# Side-chain choices in a nanobody against ParB

The target was a bacterial protein annotated as plasmid partition protein-like protein ParB, and the sequence used may represent a single domain. Its binding site combined helical surface with neighbouring loops and presented a mixture of nonpolar, polar and charged groups.

Target sequence: MAHTLAVANQKGGVGKTSTTFHLAGAAARRGLRTLVIDADPQGNLTSSLGPADLAADSVGLADALSPNTDETLSDVIVQTEWEGVDLVPTTGTTLAAVQQEIASLSLGREHVMRQRLEQLGDTYELVLIDCPPSLDALSINAFTAASEVVVVTHADKYAGEGLIKLAGTMSQVRQFCARPDLRIAGIIFNAYDPNVKEQAHWYREINAAAEQMEIPVVHPPVPKRITLVECTFSGTRLDLSRDRRAADLVPIFDRHLRTLHPAS

The binder was a nanobody of 119 residues, with three binding loops (CDR1, CDR2 and CDR3) on a supporting framework.

Starting sequence: EVQLVESGGGLVQPGGSLTLSCAASGSIFSRYNMAWYRQAPGKKRELVAGINTDGNTVYMDSVKGRFTISRDNAKNSVYLQMNSLRAEDTAVYYCAAILRRGGGSDTYWGQGTLVTVSS

Predicted complex (target, then binder):
Amino acid sequence: MAHTLAVANQKGGVGKTSTTFHLAGAAARRGLRTLVIDADPQGNLTSSLGPADLAADSVGLADALSPNTDETLSDVIVQTEWEGVDLVPTTGTTLAAVQQEIASLSLGREHVMRQRLEQLGDTYELVLIDCPPSLDALSINAFTAASEVVVVTHADKYAGEGLIKLAGTMSQVRQFCARPDLRIAGIIFNAYDPNVKEQAHWYREINAAAEQMEIPVVHPPVPKRITLVECTFSGTRLDLSRDRRAADLVPIFDRHLRTLHPAS
Amino acid sequence: EVQLVESGGGLVQPGGSLTLSCAASGSIFSRYNMAWYRQAPGKKRELVAGINTDGNTVYMDSVKGRFTISRDNAKNSVYLQMNSLRAEDTAVYYCAAILRRGGGSDTYWGQGTLVTVSS
């Protein structure tokens, strides 16, 4: 079965979608058969990674999760321009409505995504789920379906609070969703500038707290670079960018993926 | 091939406002992600704001809350509303049209319009 990583944040704006985008680029560089799932109702990953001609009314994750449709994940998967990387897109506004439909189910509401992913069998070696920024029905479904959770955060004073809240939600998933094995694969620090005293302080504090909680930190932290934002915006795989500054950043995400999905 | 013409630059006092416009021709405008870049003297060109074909926007931290990007596909135009201007906003501003191709992208540039923020 596929190794499934749910990419999550404690709060919005920490670069979760950018991290998912660049990890998918690392997967493509390794030649892994990879599925990326845009589980954020905002659809930002789809805007960056989806095919340029994807219609605004295209079927997507909402259709594959809705109890009111017959669509499967196989029916909604699209190819990206990155060989070996496929996408379950999120377009329009329907995923937010389907999140409420799922939340209203009497039985099995936390297992919808897991059941859909199981139908894919061995099609993919890696699945990356770009989770919504809130910790509600879609996030619980993503965590229940995932092998492990990857946490993306900034090095700031709020990161500790967010990590505690996420850990609490994961504890409930372990206890109530038949996933006693669920763990955090690692914390990725995004947009880190070691020359900013506050960031350096919180980076050290959160690393120490993570060590005490036996939660791995994924190294190195991702630096604050406009090139990363530009590539995400343009839909450019980092290694295919004409900006020579992008080449220096490629090894960071390749190393992150080696840590999160070790070579077989 | 898309062609881009910027307008609206000029001299403005700190705290002032300007609206930059970019008119596109020669291709299907609605298929392009659109962006404003700027280049200050002695510095590299940097992204200021972008707007995707689906209307999603991105802003540099230094301009967030002060600048607003918008597009009008019927007029083949993209706009940058710049408020609360500061001296560090002085730069040549470039319109960019970005088309995704084969895992990378092609970027087409306008000639630029100068914005000077000076008291």

All structures and outcomes here came from computational prediction, so real binding may differ. Residues are numbered sequentially along each chain, without an antibody numbering scheme, and belong to the nanobody unless assigned to the target. Each trial was made on, and compared with, the best design so far, called the reference.

## CDR2 beside target Asn44 and Ser47

Trial 1 introduced N56K, which gave a better predicted binder. Asn56 in CDR2 had formed hydrogen bonds with target Asn44 and Ser47. Lysine kept a bond to that serine and lay against target Gly43 and Asn44. Its long hydrocarbon stem probably added useful surface contact while its tip still donated a hydrogen bond. N56K was carried forward.

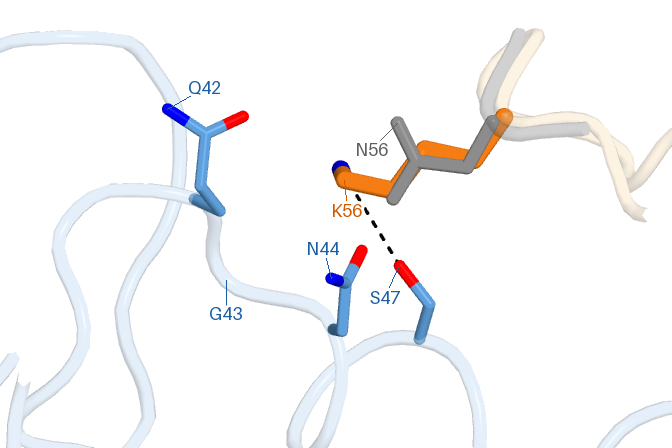
N56K, with the old side chain in gray, the new one in orange and target Gln42, Gly43, Asn44 and Ser47 in blue. Throughout, dashed lines are the polar contacts of just the one model drawn; the description keeps to bonds found in a majority of the models.

## CDR3 along the target loops

In trial 2, the G103W variant was expected to be a much weaker binder. Gly103 had used its backbone to hydrogen-bond with target Glu81 and the backbone of target Arg237. Tryptophan made neither bond and only grazed target Leu240 and Arg242. Glycine allows close approaches and backbone angles that other residues resist, and CDR3 may have needed that freedom here.

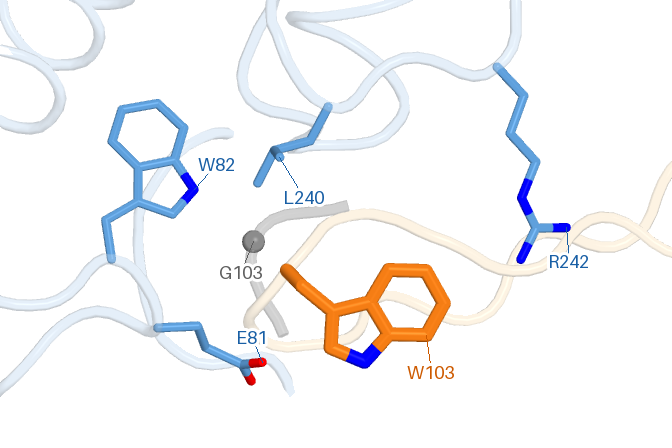
G103W shown with target Glu81, Trp82, Leu240 and Arg242.

Trial 3 tested S105I and produced a far poorer predicted binder. Ser105 had hydrogen-bonded to target Thr236, whereas isoleucine merely brushed that residue and target Ser234. Elsewhere in CDR3, Gly103 lost its bond to target Arg237, and Asp106 lost its salt bridge with target Arg242. These wider losses suggested that isoleucine, which branches close to the backbone, had displaced the loop.

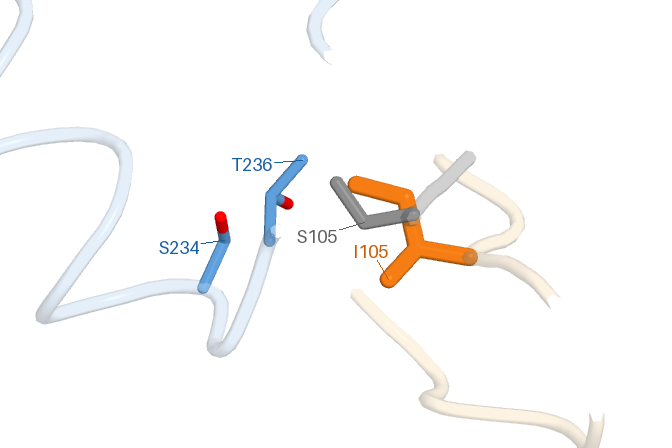
S105I shown with target Ser234 and Thr236.

Trial 4 combined R100W and G104R, and the result was expected to be a much weaker binder. Arg100 had bonded to the backbone of target Ser47, Ser48 and Gly50 while resting on target Gly235. Gly104 had made only slight contact with target Thr236 and Leu240. Neither replacement could be placed reliably, so the structure offered no explanation, and the two effects could not be separated.

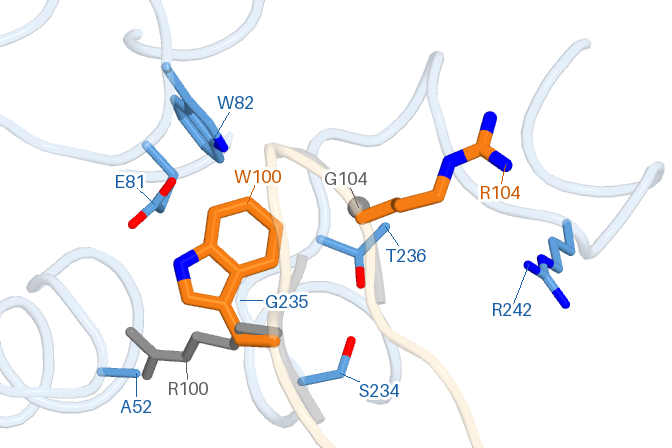
R100W and G104R amid target residues including Glu81, Trp82, Gly235 and Thr236.

## The base of CDR2

G50M, the edit in trial 5, left predicted binding essentially unchanged. The nanobody's Gly50 had scarcely reached target Phe233, and methionine now pressed against the ring. Tyr37 gained a hydrogen bond to target Glu230, and Val58 and Met60 met target Val229. However, Asn33 and Ala35 in CDR1 lost their hold on target Phe233. One set of contacts had apparently been traded for another, and the reference was retained.

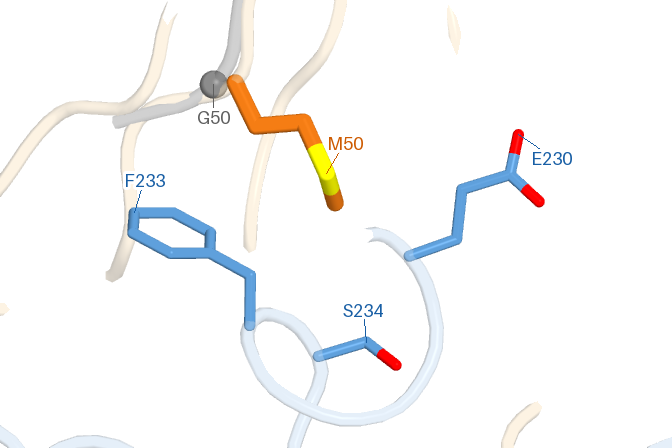
The nanobody edit G50M with target Glu230, Phe233 and Ser234.

## CDR3 and the target backbone

Trial 6 paired R100S with S105R and yielded a poorer predicted binder. Ser100 made no lasting contact, although neighbouring Arg101 took over bonds to the backbone of target Ser47 and Gly50. Arg105 gave up the bond to target Thr236 and lay against target Arg242, bringing two positive charges together. Gly102 and Gly103 also released target Glu81, and Ile98 left target Ser234. Either edit could have contributed, and Arg101 may have cushioned the loss.

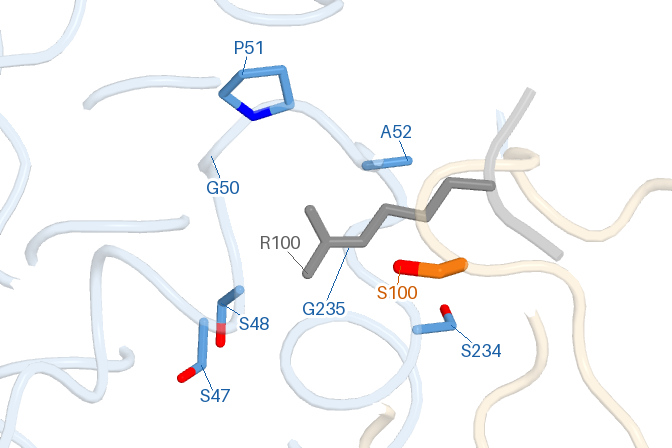
R100S with target residues including Ser47, Ser48, Gly50 and Gly235.

With R100H alone, the design in trial 7 was expected to be a much weaker binder. Histidine bonded to the backbone of target Ser234 but reproduced none of arginine's contacts. The bonds from Gly103 to target Arg237 and from Ser105 to target Thr236 also disappeared. Arginine's reach and broad array of hydrogen-bond donors suit a cluster of backbone carbonyls, and this single edit suggested that it also steadied the rest of CDR3.

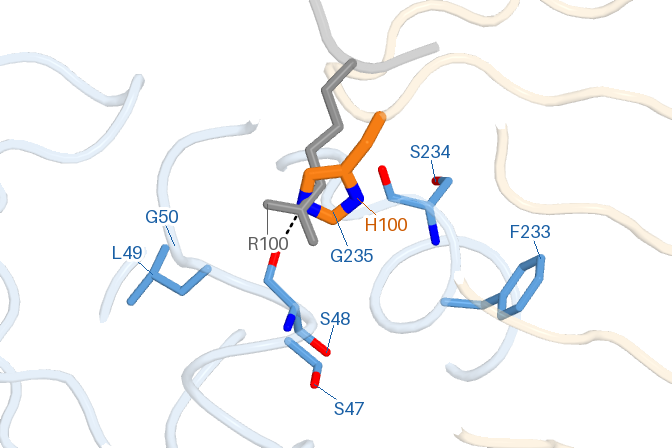
R100H with target residues including Ser47, Ser48, Gly50 and Ser234.

## CDR1 and CDR2 around target Phe233

Trial 8 made the edits N33L and V58L, giving a better predicted binder. Leu33 lost asparagine's bond to the backbone of target Phe233, but stayed against that residue and also reached target Ser234. Leu58 kept valine's contact with target Phe233 and extended to target Val229.

Nearby, Met60 met target Ile226, and Asn52 and Arg100 gained bonds to the backbone of target Ser47 and Ser234, respectively. Ala35 and Asn52 drew away from target Phe233. Broader nonpolar coverage plausibly outweighed the losses, although neither leucine could be credited alone. Both joined N56K in the reference.

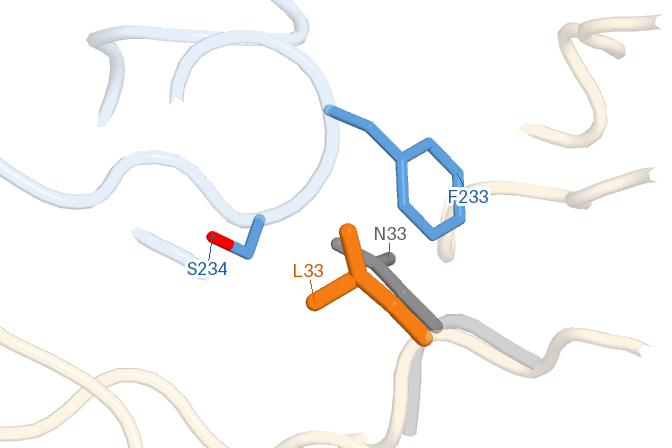
N33L shown with target Phe233 and Ser234.

## The tip of CDR3

In trial 9, R100V together with G102K made a far poorer predicted binder. In the reference, Arg100 bonded to the backbone of target Ser47, Gly50 and Ser234, and the backbone of Gly102 bonded to target Glu81. The positions of both new residues were too uncertain to interpret. A valine side chain cannot donate hydrogen bonds, which fitted the earlier losses at position 100, but the lysine may also have mattered.

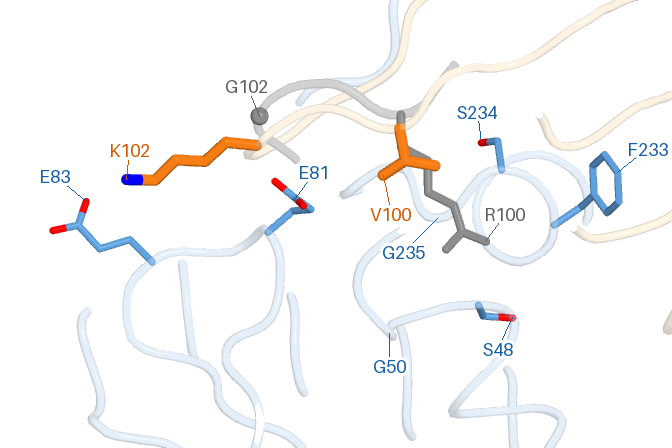
R100V and G102K with target residues including Ser48, Gly50, Glu81 and Ser234.

## The surface between target Ser47 and Phe233

Trial 10 combined the reversal L33N with N52Y, and this design was expected to be a stronger binder. Asn52 had bonded to the backbone of target Ser47. The larger tyrosine lay against both target Ser47 and Phe233 and hydrogen-bonded to target Ser48. Asn33 recovered its bond to the backbone of target Phe233, Ala35 returned to that residue, and Tyr37 bonded to target Glu230.

In exchange, Leu58 left target Val229, and residues 33 and 100 left target Ser234. Spanning two segments of the target with one side chain probably helped, but the gain belonged to the pair of edits. The new reference carried N52Y, N56K and V58L.

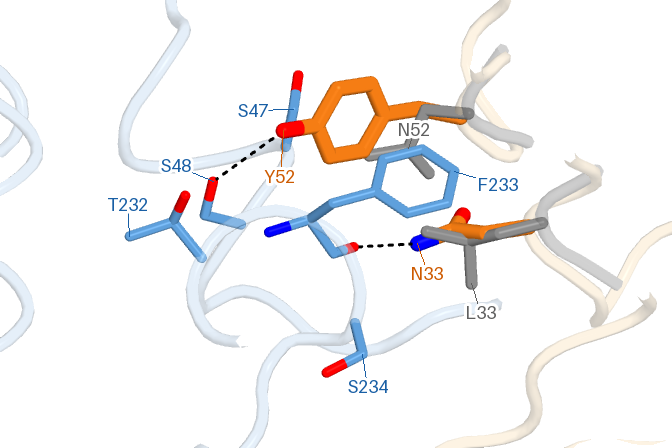
N52Y and L33N with target Ser47, Ser48, Thr232, Phe233 and Ser234.

Y52L and D54I followed in trial 11 and gave a much poorer predicted binder. Leu52 still touched target Ser47 and Phe233 but could not bond to target Ser48. Ile54 replaced aspartate's hydrogen bond to target Ser47 with simple contact. Thr53 also lost a bond to the backbone of target Ala52, and Lys56 left target Gly43. Two nonpolar replacements may have covered the target's serines without satisfying their polar groups.

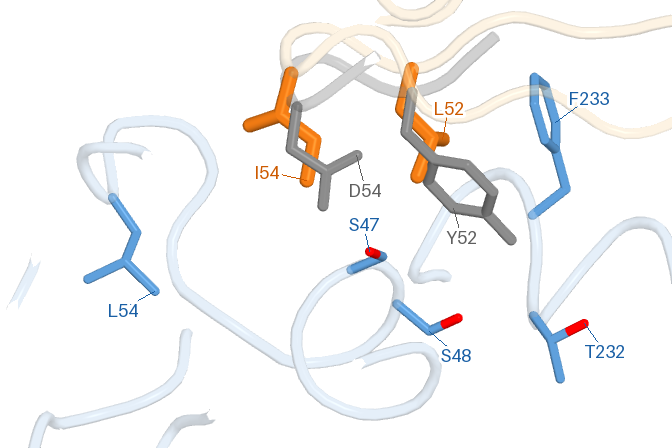
Y52L and D54I with target residues including Ser47, Ser48 and Phe233.

## Small residues in CDR2 and CDR3

The trial 12 variant, carrying G50N and G104R, was expected to be a far weaker binder. Both glycines had made only glancing contact, whereas Asn50 settled against target Phe233 and Arg104 against target Leu240. Meanwhile, Leu58 lost target Phe233, Thr53 lost its bond to target Ala52, and Arg100 shifted its packing from target Ser48 to Ser234. Added bulk or reduced flexibility at either position may have disturbed the existing fit.

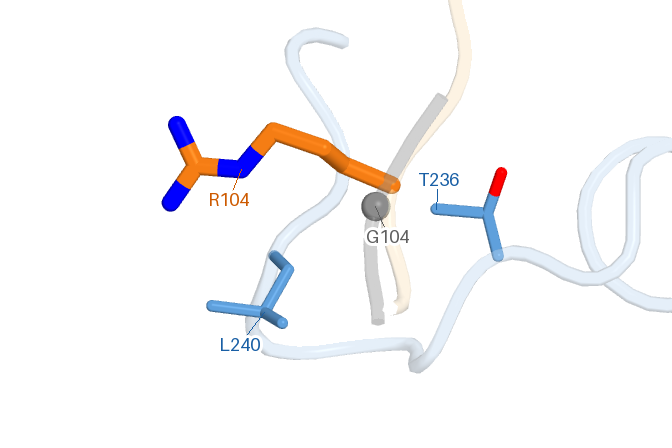
G104R shown with target Thr236 and Leu240.

Trial 13 examined S105A, which was about as good a predicted binder as the reference and was not kept. Alanine lost the hydrogen bond to target Thr236 and only skimmed the nearby surface. That bond therefore seemed dispensable, and the large penalty for isoleucine in trial 3 more likely arose from its size and shape.

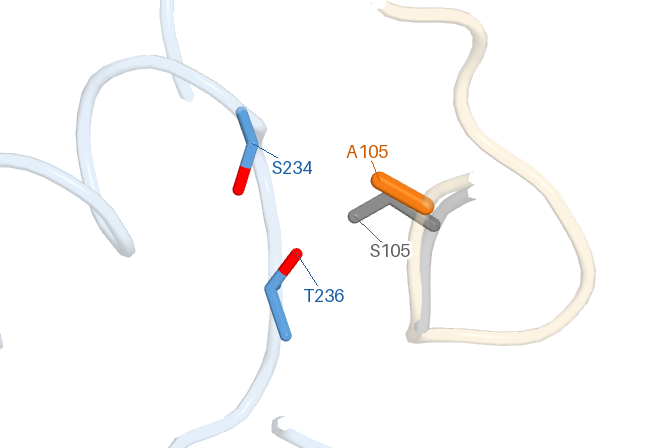
S105A shown with target Ser234 and Thr236.

## Centre and rim of the interface

In trial 14, R31N and L58M made no appreciable difference to predicted binding. Residue 31 in CDR1 remained at the rim, in slight contact with target Ala52 and now also target Asp53. Methionine preserved leucine's contact with target Phe233, as a similarly sized nonpolar residue might, although Tyr37 lost its bond to target Glu230. Neither edit was retained.

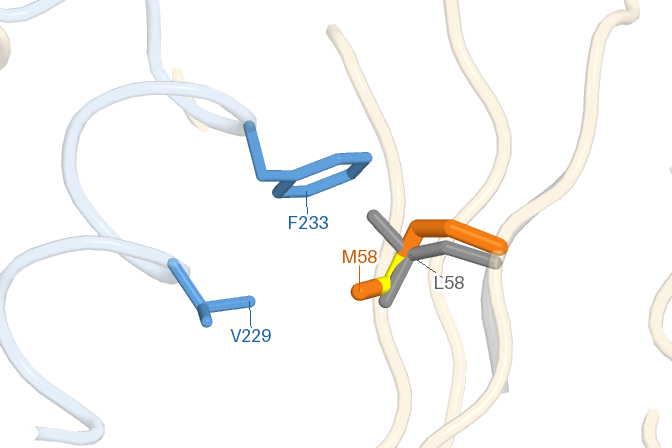
L58M shown with target Val229 and Phe233.

Trial 15 introduced Y52M, and the design was expected to bind about as strongly as the reference. Methionine still spanned target Ser47 and Phe233 but lacked the bond to target Ser48. Thr53 lost its bond to target Ala52, while Lys56 gained contacts with target Gln42 and Asn44. Filling this space appeared to matter more than having an aromatic ring. Tyrosine stayed in the reference.

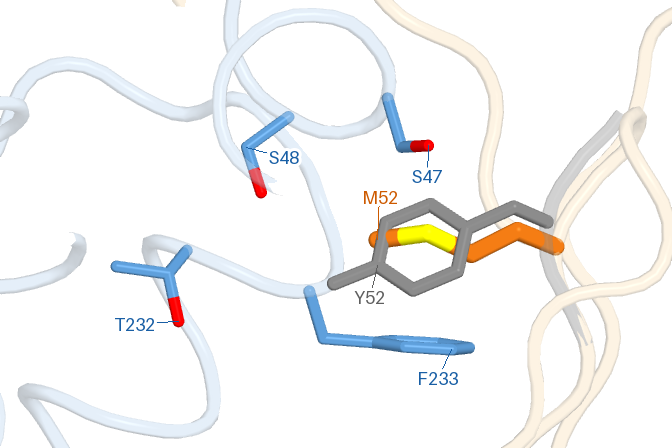
Y52M with target Ser47, Ser48, Thr232 and Phe233.

Y52F and D106E, tested in trial 16, gave a comparable predicted binder and were not carried forward. Phenylalanine preserved tyrosine's packing without its bond to target Ser48. Glu106 kept the negative charge but hardly reached target Arg242, and the salt bridge was lost. Unless the edits offset each other, neither polar interaction was essential. The tolerance at position 52 also cast suspicion on D54I in trial 11, although leucine's shape remained a possible cause.

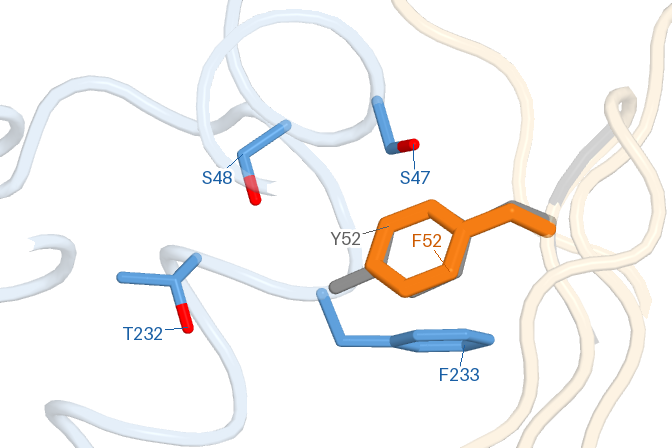
Y52F with target Ser47, Ser48, Thr232 and Phe233.

Trial 17 joined G50V with G103F, and the variant was expected to be a much weaker binder. The nanobody's Gly50 had sat at the edge of target Phe233, and Gly103 had bonded backbone to backbone with target Arg237. Neither new residue had a dependable modelled position. The outcome resembled that of G103W, but a contribution from valine could not be excluded.

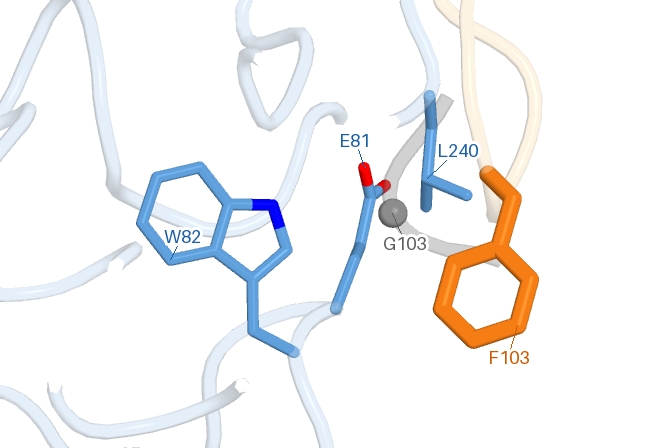
G103F shown with target Glu81, Trp82 and Leu240.

## The interface as a whole

The best design overall was that of trial 10. It differed from the starting sequence by N52Y, N56K and V58L, all in CDR2, and was a far better predicted binder, with a confidently modelled interface.

Final sequence: EVQLVESGGGLVQPGGSLTLSCAASGSIFSRYNMAWYRQAPGKKRELVAGIYTDGKTLYMDSVKGRFTISRDNAKNSVYLQMNSLRAEDTAVYYCAAILRRGGGSDTYWGQGTLVTVSS

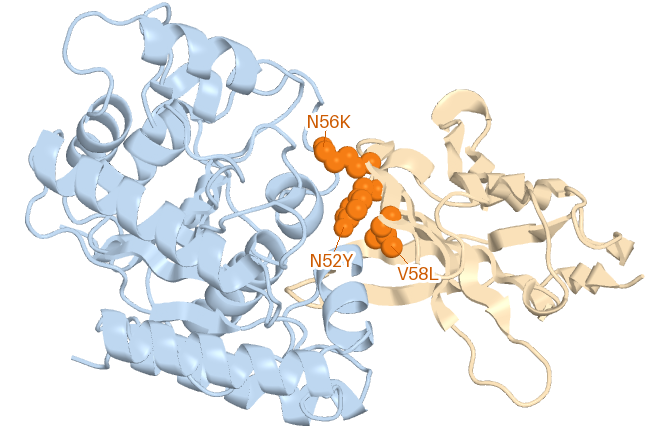
The final complex, with the target in pale blue, the nanobody in pale orange and the side chains from N52Y, N56K and V58L as orange spheres.

The predictions favored a binder that surrounded target Phe233, here with Asn33, Ala35, Tyr52, Leu58 and Ile98. Position 52 suited a large side chain that also reached target Ser47, with tyrosine, methionine and phenylalanine appearing in designs of similar standing. Position 58 accepted leucine or methionine. Beside this nonpolar centre, the preferred designs kept hydrogen-bond partners for target Ser47 in Asp54 and Lys56.

In CDR3, the predictions favored arginine at position 100 to engage the target backbone, glycine at 103 for a close approach, and a small residue such as serine or alanine at 105. Glycine was also the safer choice at 102 and 104, although these were changed only in paired edits. The changes to avoid were replacing Arg100, adding bulk to the glycine-rich stretch of CDR3, and making positions 52 and 54 aliphatic together.